The starting design is a 71-residue minibinder aimed at an IrrE N-terminal-like domain-containing protein from Cytophagales.

Target sequence: MNRKRQKQIEELATQVLMETGCYRTPVDVNLIAAKKGVNISPYDFGEDVTGVLILEGDKATIGVNKNNNNNDQRRRFTIAHELGHFILQHQRSGVFVDTPTQYFTILYRDSKSSTGEHLQEREANAFAAALLMPEKLVMNYLNNTKFDFKKDDIIQLLAKEFDVNPQAMSFRLSNLGLVW

Starting design: ESEEERLRRILRPVLLFLIALAAERGFDDLTVSEEELDSMTAEEFKEKIREFIEEIQRRSGLDVFQRYRVR

A model of the two together, with the target as the first chain:
């Protein structure tokens, strides 16, 4: 994914946050979905499916696994990821399935597996990260924090403030060039 | 585990979710029997999923709205 596209995704996530009135920590991903015409439907998918995006023209439904984990941070990231596919218009119809080990698309295309799916996956992840952990809000938190910072402490504090798992925050900080 | 077995294991709950979603919207006829679920190949699951999404979309979307605009 080139730098121009990454910037576009960052700007689009910010625009979505502003349009939906959700530009605050923690980001209310359910309200964003509702305002974008995306229904969130909890469902017991068992252990093999984390989430599903069903494209219905201008609308969509996100099936989110209510079964295992009960991990709100994982669920929120899954919702943001699926919103990424929808908002970035990766397809107009079809089903996207997220599993614990990988993400893949089911249907409407000719069943052709292409490098486009890997790029779309990276874009959806970038969108989810930008939506849930907006750069300016992360920077504002860091600028207002008075700790002598051990890396692990700041990651935990940020993860709690943004309601994301620490691994996602750590990756976000690295991508923003905020490492120590 | 074969790729076929892996896909069937993943696609089965996806199809069941679509059936539940259809039922919530009053489309109780969009369903399959247990015998079908147990015998469907991965490709048959994909085709059924496609059929149900298209039908849910047709019944819920612009096609219904367009019919009510006749005057």
């Amino acid at each position: 994914m080139n730098r121009k596209r990454q910037k576009q995704i960052e700007e689009l996530a910010t625009q979505v946050l502003m349009e939906t009135g959700c530009y605050r920590t923690p980001v209310d991903v359910n309200l964003i979905a509702a305002k974008k015409g995306v229904n969130i439907s909890p469902y017991d998918f068992g252990e093999d499916v984390t989430g599903v995006l069903i494209l219905e023209g201008d609308k969509a439904t996100i099936g989110v696994n209510k079964n295992n984990n009960n991990n709100d941070q994982r669920r929120r990231f899954t919702i943001a990821h699926e919103l990424g596919h929808f908002i970035l218009q990766h397809q107009r119809s079809g089903v996207f399935v997220d599993t614990p080990t990988q993400y893949f698309t089911i249907l409407y295309r000719d069943s052709k597996s292409s490098t486009g799916e890997h790029l779309q996956e990276r874009e959806a992840n970038a969108f989810a990260a930008a939506l849930l952990m907006p750069e300016k809000l992360v920077m504002n938190y860091l600028n207002n924090t008075k700790f002598d910072f051990k890396k692990d402490d700041i990651i935990q504090l940020l993860a709690k403030e943004f309601d994301v798992n620490p691994q996602a925050m750590s990756f976000r900080l690295s991508n923003l060039g905020l490492v120590w | 585990e074969s790729e076929e077995e892996r896909l069937r294991r993943i696609l089965r709950p996806v199809l069941l979710f679509l059936i539940a979603l259809a039922a919530e919207r009053g489309f109780d006829d969009l369903t399959v029997s247990e015998e079908e679920l147990d015998s469907m190949t991965a490709e048959e699951f994909k085709e059924k999923i496609r059929e149900f999404i298209e039908e849910i979309q047709r019944r819920s979307g612009l096609d219904v709205f367009q019919r009510y605009r006749v005057r």

The binder lays its first and third helices against a patch of target strands and loops. On helix 1, Phe17 sits among the target's Ser41, Tyr43, Phe45, Ile54 and Gly63, while Arg9 and Arg25 form salt bridges with target Asp48 and Glu56. On helix 3, Ile53 rests against target Ile54, Val95 and Tyr108.

All structures and effects here come from computational prediction rather than measurement, and real binding may differ. Each variant is built on the running best, initially the starting design, and compared with it. Residues belong to the binder unless identified as the target's.

## Variant 1: positions 16, 44, 54 and 57

The combination p.Leu16Asp/p.Glu44Gly/p.Glu54Asp/p.Gln57Leu is predicted to be neutral and is not kept. Asp16 loses the backbone hydrogen bond that Leu16 makes to target Tyr43, while Asp54 gains a hydrogen bond to target Tyr108. Leu57 lies against target Glu56 as glutamine does, and position 44 stays clear of the target. Small gains and losses may cancel.

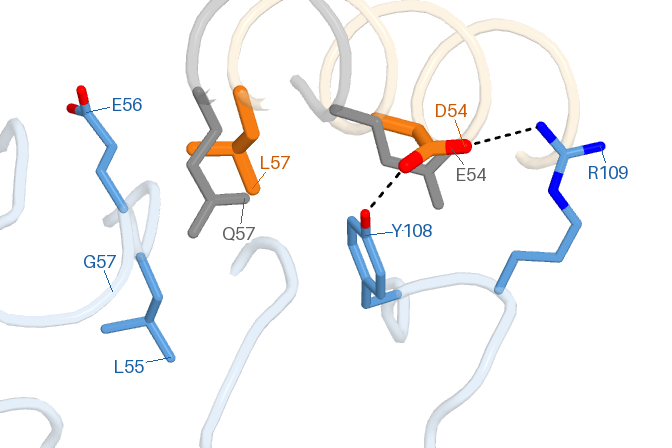
The edits p.Gln57Leu/p.Glu54Asp near target Glu56 and Tyr108, with old side chains in gray, new ones in orange and target residues in blue. Dashes in these pictures mark polar contacts in a single prediction; only those that persist from model to model count as bonds in the text.

## Variant 2: position 50

With p.Arg50Ala, the calculation shows no real preference, and the starting design stays. Alanine gives up arginine's contacts with target Leu107 and Tyr108, and Leu7 and Glu54 also lose contacts. These interactions apparently contribute little: touching the target does not make a residue essential.

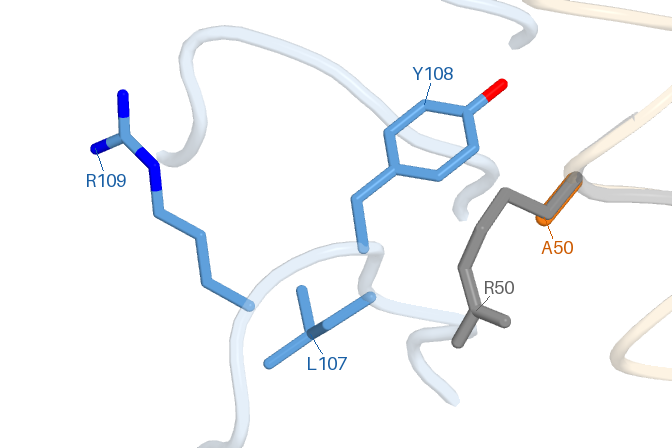
The edit p.Arg50Ala beside target Leu107, Tyr108 and Arg109.

## Variant 3: position 25

The edit p.Arg25Glu is predicted to impair binding and is dropped. Arg25 pairs with target Glu56 and hydrogen-bonds to target Thr61. Glutamate loses both interactions and finds target Lys59 instead. That new salt bridge seems a poor exchange, perhaps because it leaves a negative charge near the target's Glu56.

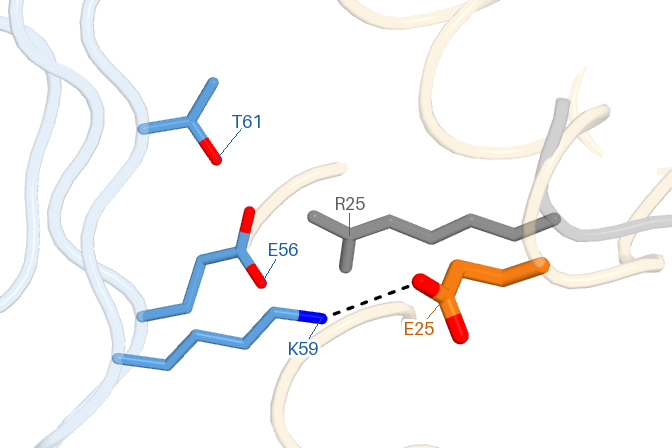
The edit p.Arg25Glu with target Glu56, Lys59 and Thr61.

## Variant 4: positions 7, 18, 50 and 57

The variant p.Leu7Val/p.Leu18Tyr/p.Arg50Val/p.Gln57Asn is far inferior by the score and is discarded. Val7 and Tyr18 retain contact with target Phe104 and Ile54, respectively. Val50 keeps target Tyr108 but loses target Leu107, and Asn57 only grazes target Glu56. These modest changes do not explain so large a drop.

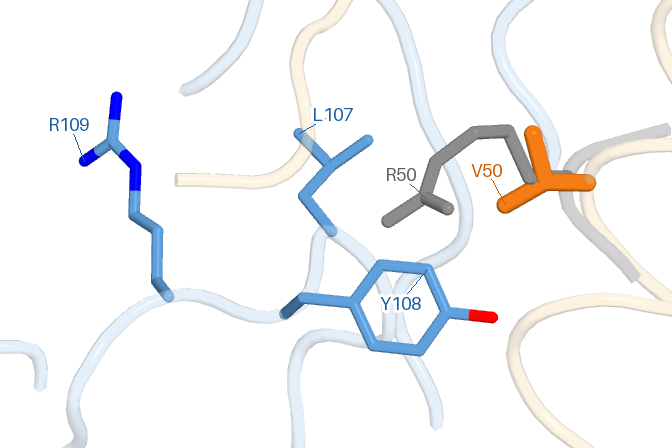
The edit p.Arg50Val beside target Leu107, Tyr108 and Arg109.

## Variant 5: positions 9, 16, 17 and 46

The calculation strongly disfavors p.Arg9Lys/p.Leu16Phe/p.Phe17Leu/p.Lys46Leu, which is set aside. The binder can no longer be placed reliably, so its new contacts are unknown. Losing the Phe17 ring from its broad site around target Tyr43 and Phe45 is a plausible cause, but the other edits also alter interface residues, including the partner of target Asp48.

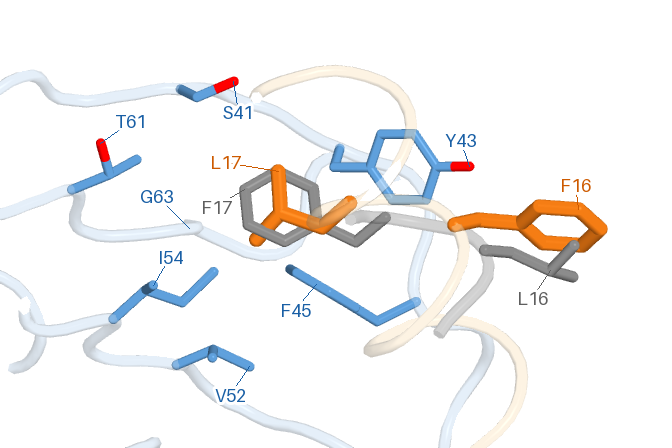
The edits p.Phe17Leu/p.Leu16Phe near target Tyr43, Phe45 and Ile54.

## Variant 6: positions 10, 17, 25 and 47

The set p.Ile10Val/p.Phe17Lys/p.Arg25Trp/p.Glu47Tyr is predicted to be highly deleterious and is not kept. Again the binding pose is uncertain. Lysine would bring a charge into the largely nonpolar site of Phe17, and tryptophan cannot reproduce the Arg25 salt bridge to target Glu56. Either could hurt, as could shortening Ile10 beside target Thr99 and Phe104.

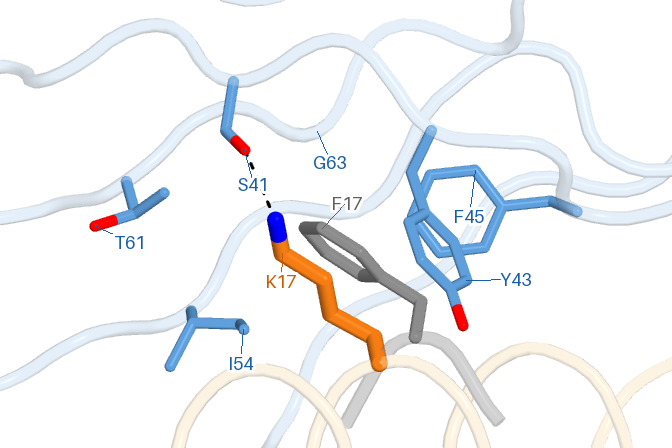
The edit p.Phe17Lys among target Tyr43, Phe45 and Ile54.

## Variant 7: position 53

The edit p.Ile53Tyr is predicted to improve binding and becomes the running best. Tyrosine keeps isoleucine's contacts with target Ile54 and Val95, trades target Tyr108 for Ser93 and Gly94, and hydrogen-bonds to the backbone of target Leu55 and Gly94. Nearby, Ile49 gains target Val95 and Arg50 gains target Ile106, although Leu16 loses its backbone hydrogen bond.

Tyrosine probably suits this spot because its ring covers nonpolar side chains while its hydroxyl can both donate and accept hydrogen bonds with the target's main chain.

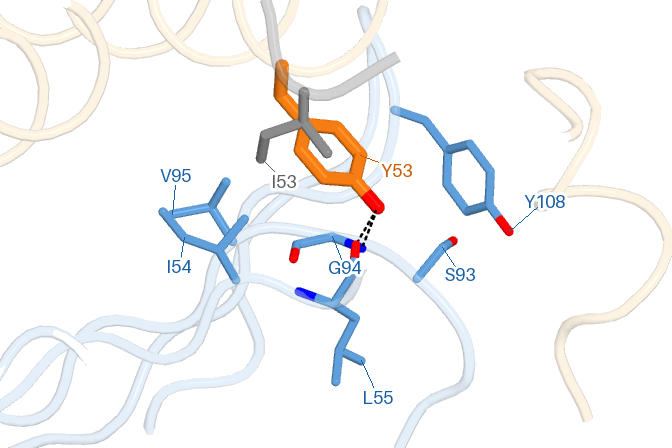
The edit p.Ile53Tyr with target Ile54, Leu55, Ser93, Gly94 and Val95.

## Variant 8: positions 47, 53, 67 and 71

Against the new running best, p.Glu47Trp/p.Tyr53Phe/p.Arg67Val/p.Arg71Glu is inferior by the score, so Tyr53 stays. Phe53 still lies against target Ile54, Gly94 and Val95, but both backbone hydrogen bonds disappear. The other edited positions make no lasting target contact before or after. The missing hydroxyl is therefore the likeliest explanation, though it is not tested alone.

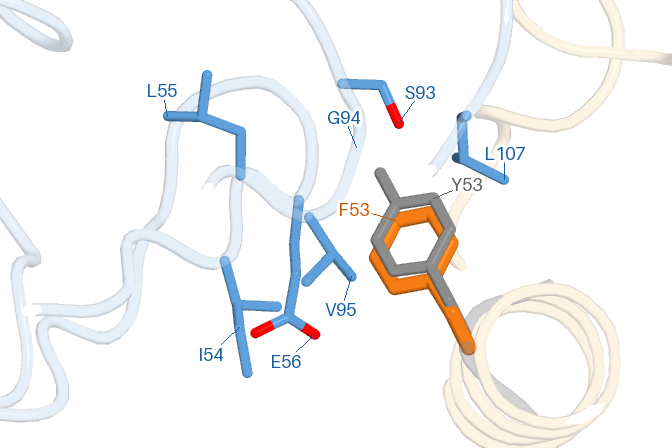
The edit p.Tyr53Phe with target Ile54, Leu55, Gly94 and Val95.

## Variant 9: positions 17, 25, 50 and 67

The combination p.Phe17Pro/p.Arg25Ala/p.Arg50Glu/p.Arg67Lys is predicted to impair binding severely and is dropped. No dependable pose emerges. Proline removes the aromatic ring at 17 and tends to kink a helix, while Ala25 cannot pair with target Glu56. The charge reversal at 50, beside target Ile106 and Tyr108, may also contribute.

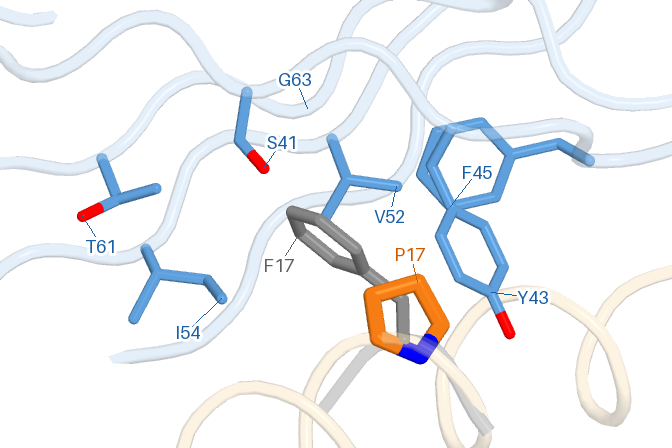
The edit p.Phe17Pro near target Tyr43, Phe45 and Ile54, with the variant laid onto the earlier design's pose.

## Variant 10: position 66

The edit p.Gln66Pro is predicted to be neutral, leaving the running best unchanged. Gln66 lies in a loop away from the interface, and proline merely brushes target Arg92. Arg50 gains a hydrogen bond to the backbone of target Leu107, without evident benefit. Loops generally accommodate proline more easily than helices do.

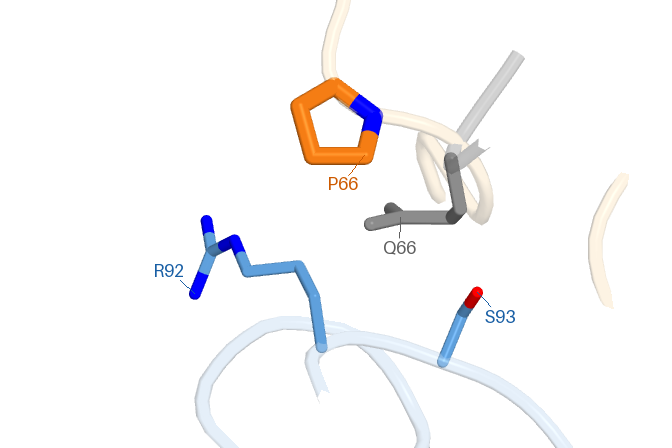
The edit p.Gln66Pro near target Arg92 and Ser93.

## Variant 11: positions 10, 16, 50 and 66

The variant p.Ile10Trp/p.Leu16Trp/p.Arg50Gln/p.Gln66Leu is heavily disfavored by the calculation and is discarded. The binder adopts another pose. Trp10 keeps target Thr99 and Phe104 but loses target Val49, while Leu66 meets target Ile54 and Val95 and forms main-chain hydrogen bonds with target Gly94 and Phe96. The loop thus takes over surface used by Tyr53. Bulky tryptophans might upset the original fit, or the stickier loop might compete with it.

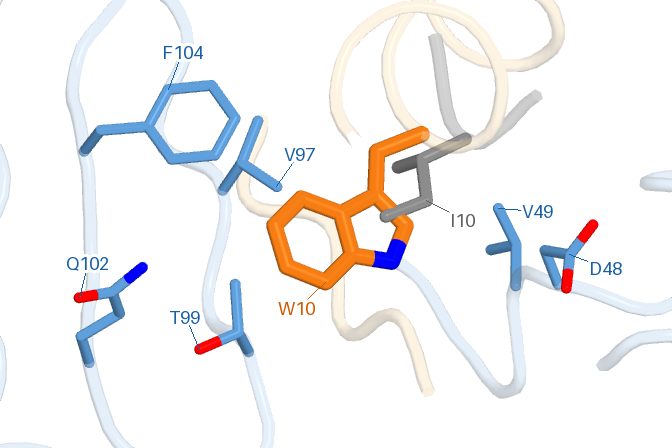
The edit p.Ile10Trp among target Val49, Thr99 and Phe104.

## Variant 12: positions 11, 47, 53 and 66

By the score, p.Leu11Gln/p.Glu47Arg/p.Tyr53Phe/p.Gln66Met is greatly inferior, and it is not kept. The pose changes here too. Phe53 lacks tyrosine's hydrogen bonds, and Met66 settles against target Val52, Ile54 and Val95, with the same main-chain pairing as Leu66. Gln11 has only a marginal contact and Arg47 no lasting one. The recurrence suggests that a long nonpolar side chain at 66 invites a competing arrangement, although both examples include other edits.

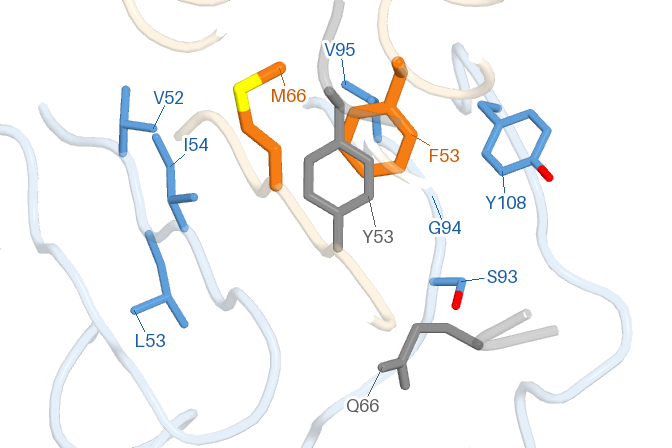
The edits p.Tyr53Phe/p.Gln66Met near target Val52, Ile54, Gly94 and Val95.

## Variant 13: position 49

For p.Ile49Val, predicted binding is essentially unchanged, and isoleucine stays. Valine is one carbon shorter but still reaches target Val95 and Ile106. Arg50 loses its contact with target Ile106 at no apparent cost. Either branched aliphatic side chain seems adequate here.

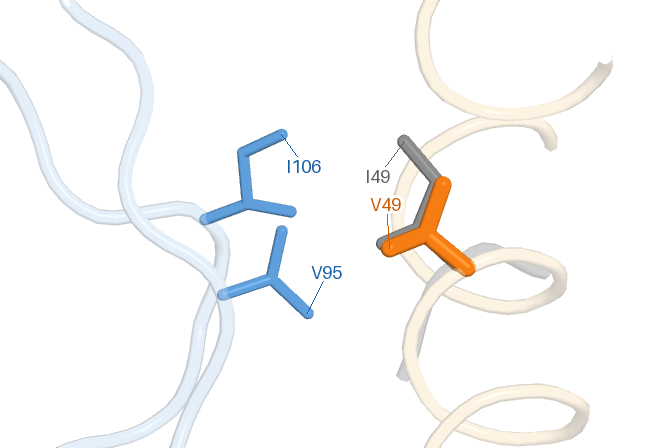
The edit p.Ile49Val with target Val95 and Ile106.

## Variant 14: position 17

On its own, p.Phe17Ile is predicted to be strongly deleterious, and it is dropped. Isoleucine retains target Tyr43, Phe45 and Ile54 and adds Val52, but misses Ser41 and Gly63. The pose shifts: Arg6, Val14 and Leu21 lose their contacts with target Gln102, Val97 and Thr61, and Arg25 approaches the like-charged target Lys59.

This single edit shows that being hydrophobic is not enough at 17. The long, flat ring probably fills the site in a way that seats the whole helix.

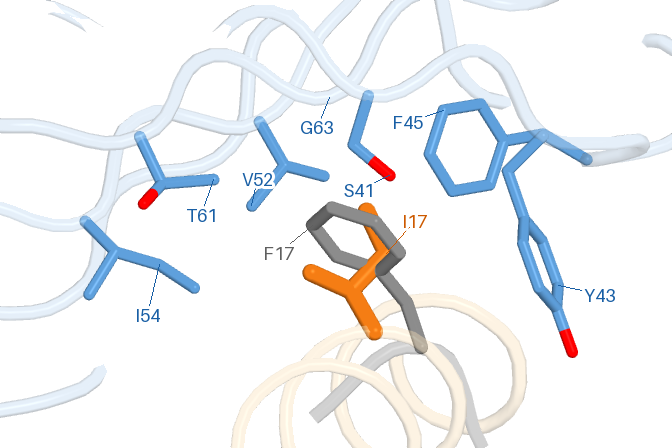
The edit p.Phe17Ile among target Ser41, Tyr43, Phe45, Ile54 and Gly63.

## Variant 15: positions 2, 50, 70 and 71

The calculation is indifferent to p.Ser2Thr/p.Arg50Ala/p.Val70Leu/p.Arg71Gln, so the running best stands. The terminal positions remain clear of the target. Ala50 loses target Tyr108 and only skims target Ile106. As in variant 2, the arginine appears dispensable, now with Tyr53 present.

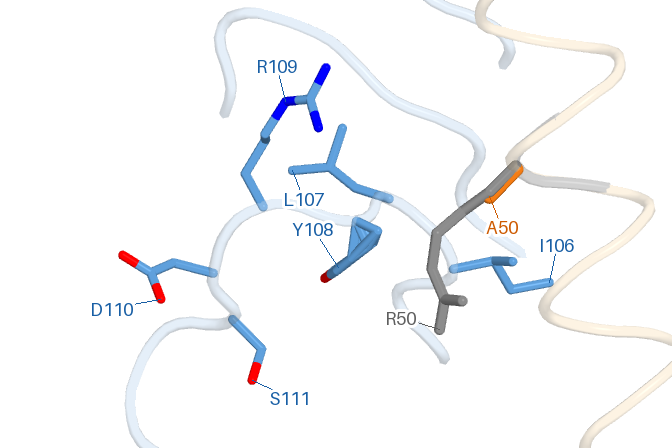
The edit p.Arg50Ala near target Ile106, Leu107 and Tyr108.

## Variant 16: positions 7, 17, 53 and 71

The set p.Leu7Asp/p.Phe17Leu/p.Tyr53Asn/p.Arg71Val is predicted to impair binding greatly and is set aside. The pose shifts, and Leu17 misses target Ser41 and Gly63, just as Ile17 does. Asn53 keeps a hydrogen bond to the backbone of target Leu55 but loses target Ile54, Ser93 and Gly94. Asp7 puts a charge against target Phe104. Removing both aromatic rings likely matters most, but the effects cannot be separated.

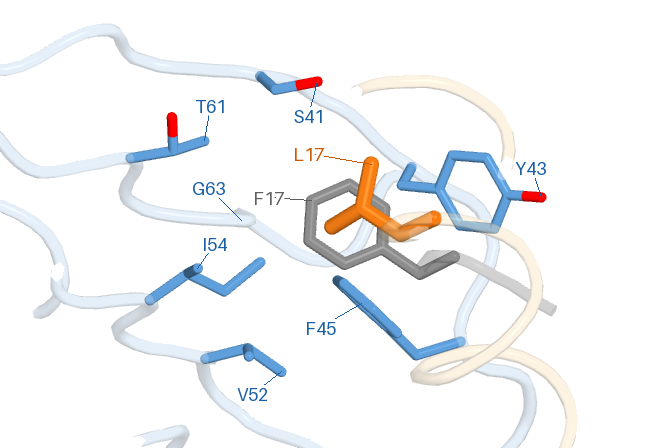
The edit p.Phe17Leu among target Ser41, Tyr43, Phe45, Ile54 and Gly63.

## Variant 17: positions 21, 65, 66 and 68

The variant p.Leu21Phe/p.Phe65Pro/p.Gln66Pro/p.Tyr68Lys is favored by the calculation and becomes the running best, with all its edits carried forward. Leu21 touches target Thr61, whereas Phe21 also spans target Ile54 and Glu56. Pro65 and Pro66 lightly brush target Ser93 and Tyr108, and Lys68 stays clear. Tyr53 gains target Leu107, and Arg50 hydrogen-bonds to the backbone of target Ile106.

Wider coverage by Phe21 is a reasonable explanation, especially as p.Gln66Pro alone is neutral in the prediction. However, a stiffer, less aromatic loop could also help, and no edit can take sole credit.

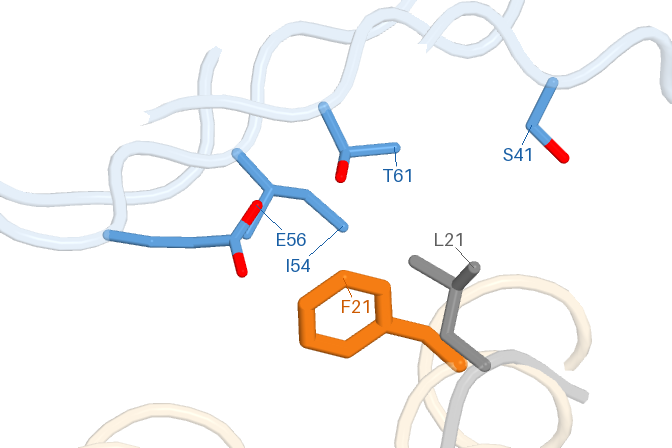
The edit p.Leu21Phe with target Ile54, Glu56 and Thr61.

## Variant 18: position 49

The edit p.Ile49Tyr is disfavored by the calculation and is not kept. Tyrosine retains target Ile106 but loses target Val95, which both isoleucine and valine reach. Arg50 and Arg6 lose their hydrogen bonds, and Leu11 leaves target Phe104. The ring may be too bulky for this spot, disturbing contacts well beyond its own.

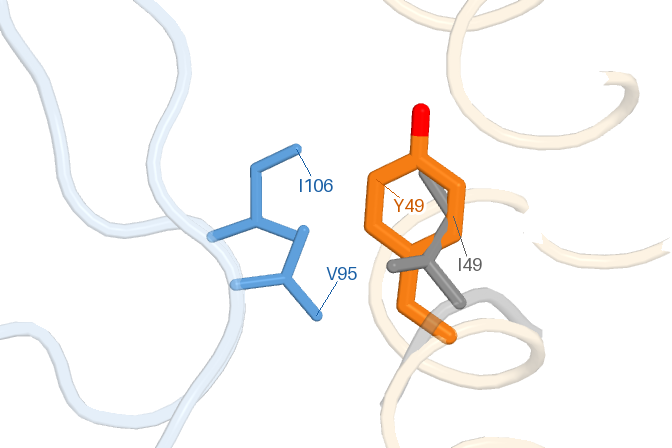
The edit p.Ile49Tyr with target Val95 and Ile106.

## What this target wants from a binder

The overall best is variant 17, which carries p.Leu21Phe/p.Ile53Tyr/p.Phe65Pro/p.Gln66Pro/p.Tyr68Lys relative to the start. It is far superior to the starting design by the score, and its interface is predicted with confidence.

Final design: ESEEERLRRILRPVLLFLIAFAAERGFDDLTVSEEELDSMTAEEFKEKIREFYEEIQRRSGLDVPPRKRVR

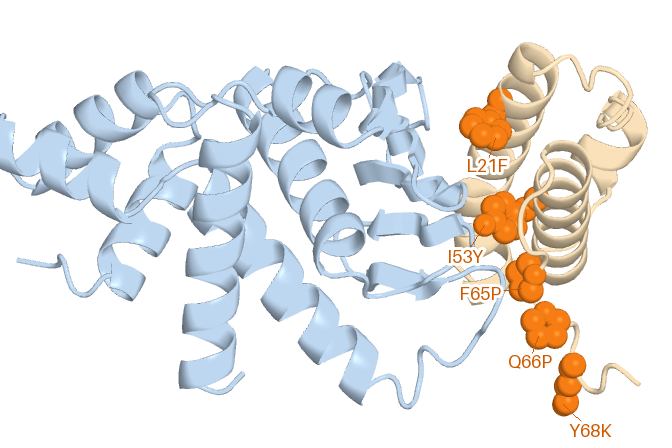
The whole final complex, with the target in pale blue, the binder in pale orange and side chains that differ from the start as orange spheres.

The predictions favor aromatic side chains gathered around target Ile54. The firmest preference is phenylalanine at 17, reaching from target Tyr43 and Phe45 to Ser41 and Gly63. Position 53 favors tyrosine, which combines nonpolar contact with hydrogen bonds to the backbone of target Leu55 and Gly94. Phenylalanine at 21 extends the covered surface, though its support comes only from a combined variant.

Around this core, the calculation prefers a compact aliphatic residue at 49, against target Val95 and Ile106, and arginine over glutamate at 25, facing target Glu56. Ile10, Pro13 and Val14 add nonpolar contacts and Arg9 pairs with target Asp48, but none is tested alone. Position 50 tolerates alanine, and the chain ends appear permissive.

The predictions argue against losing the ring at 17, reversing the charge at 25 and placing tyrosine at 49. More tentatively, they discourage removing the hydroxyl at 53 or putting leucine or methionine at 66, where the loop may draw the binder into a different pose.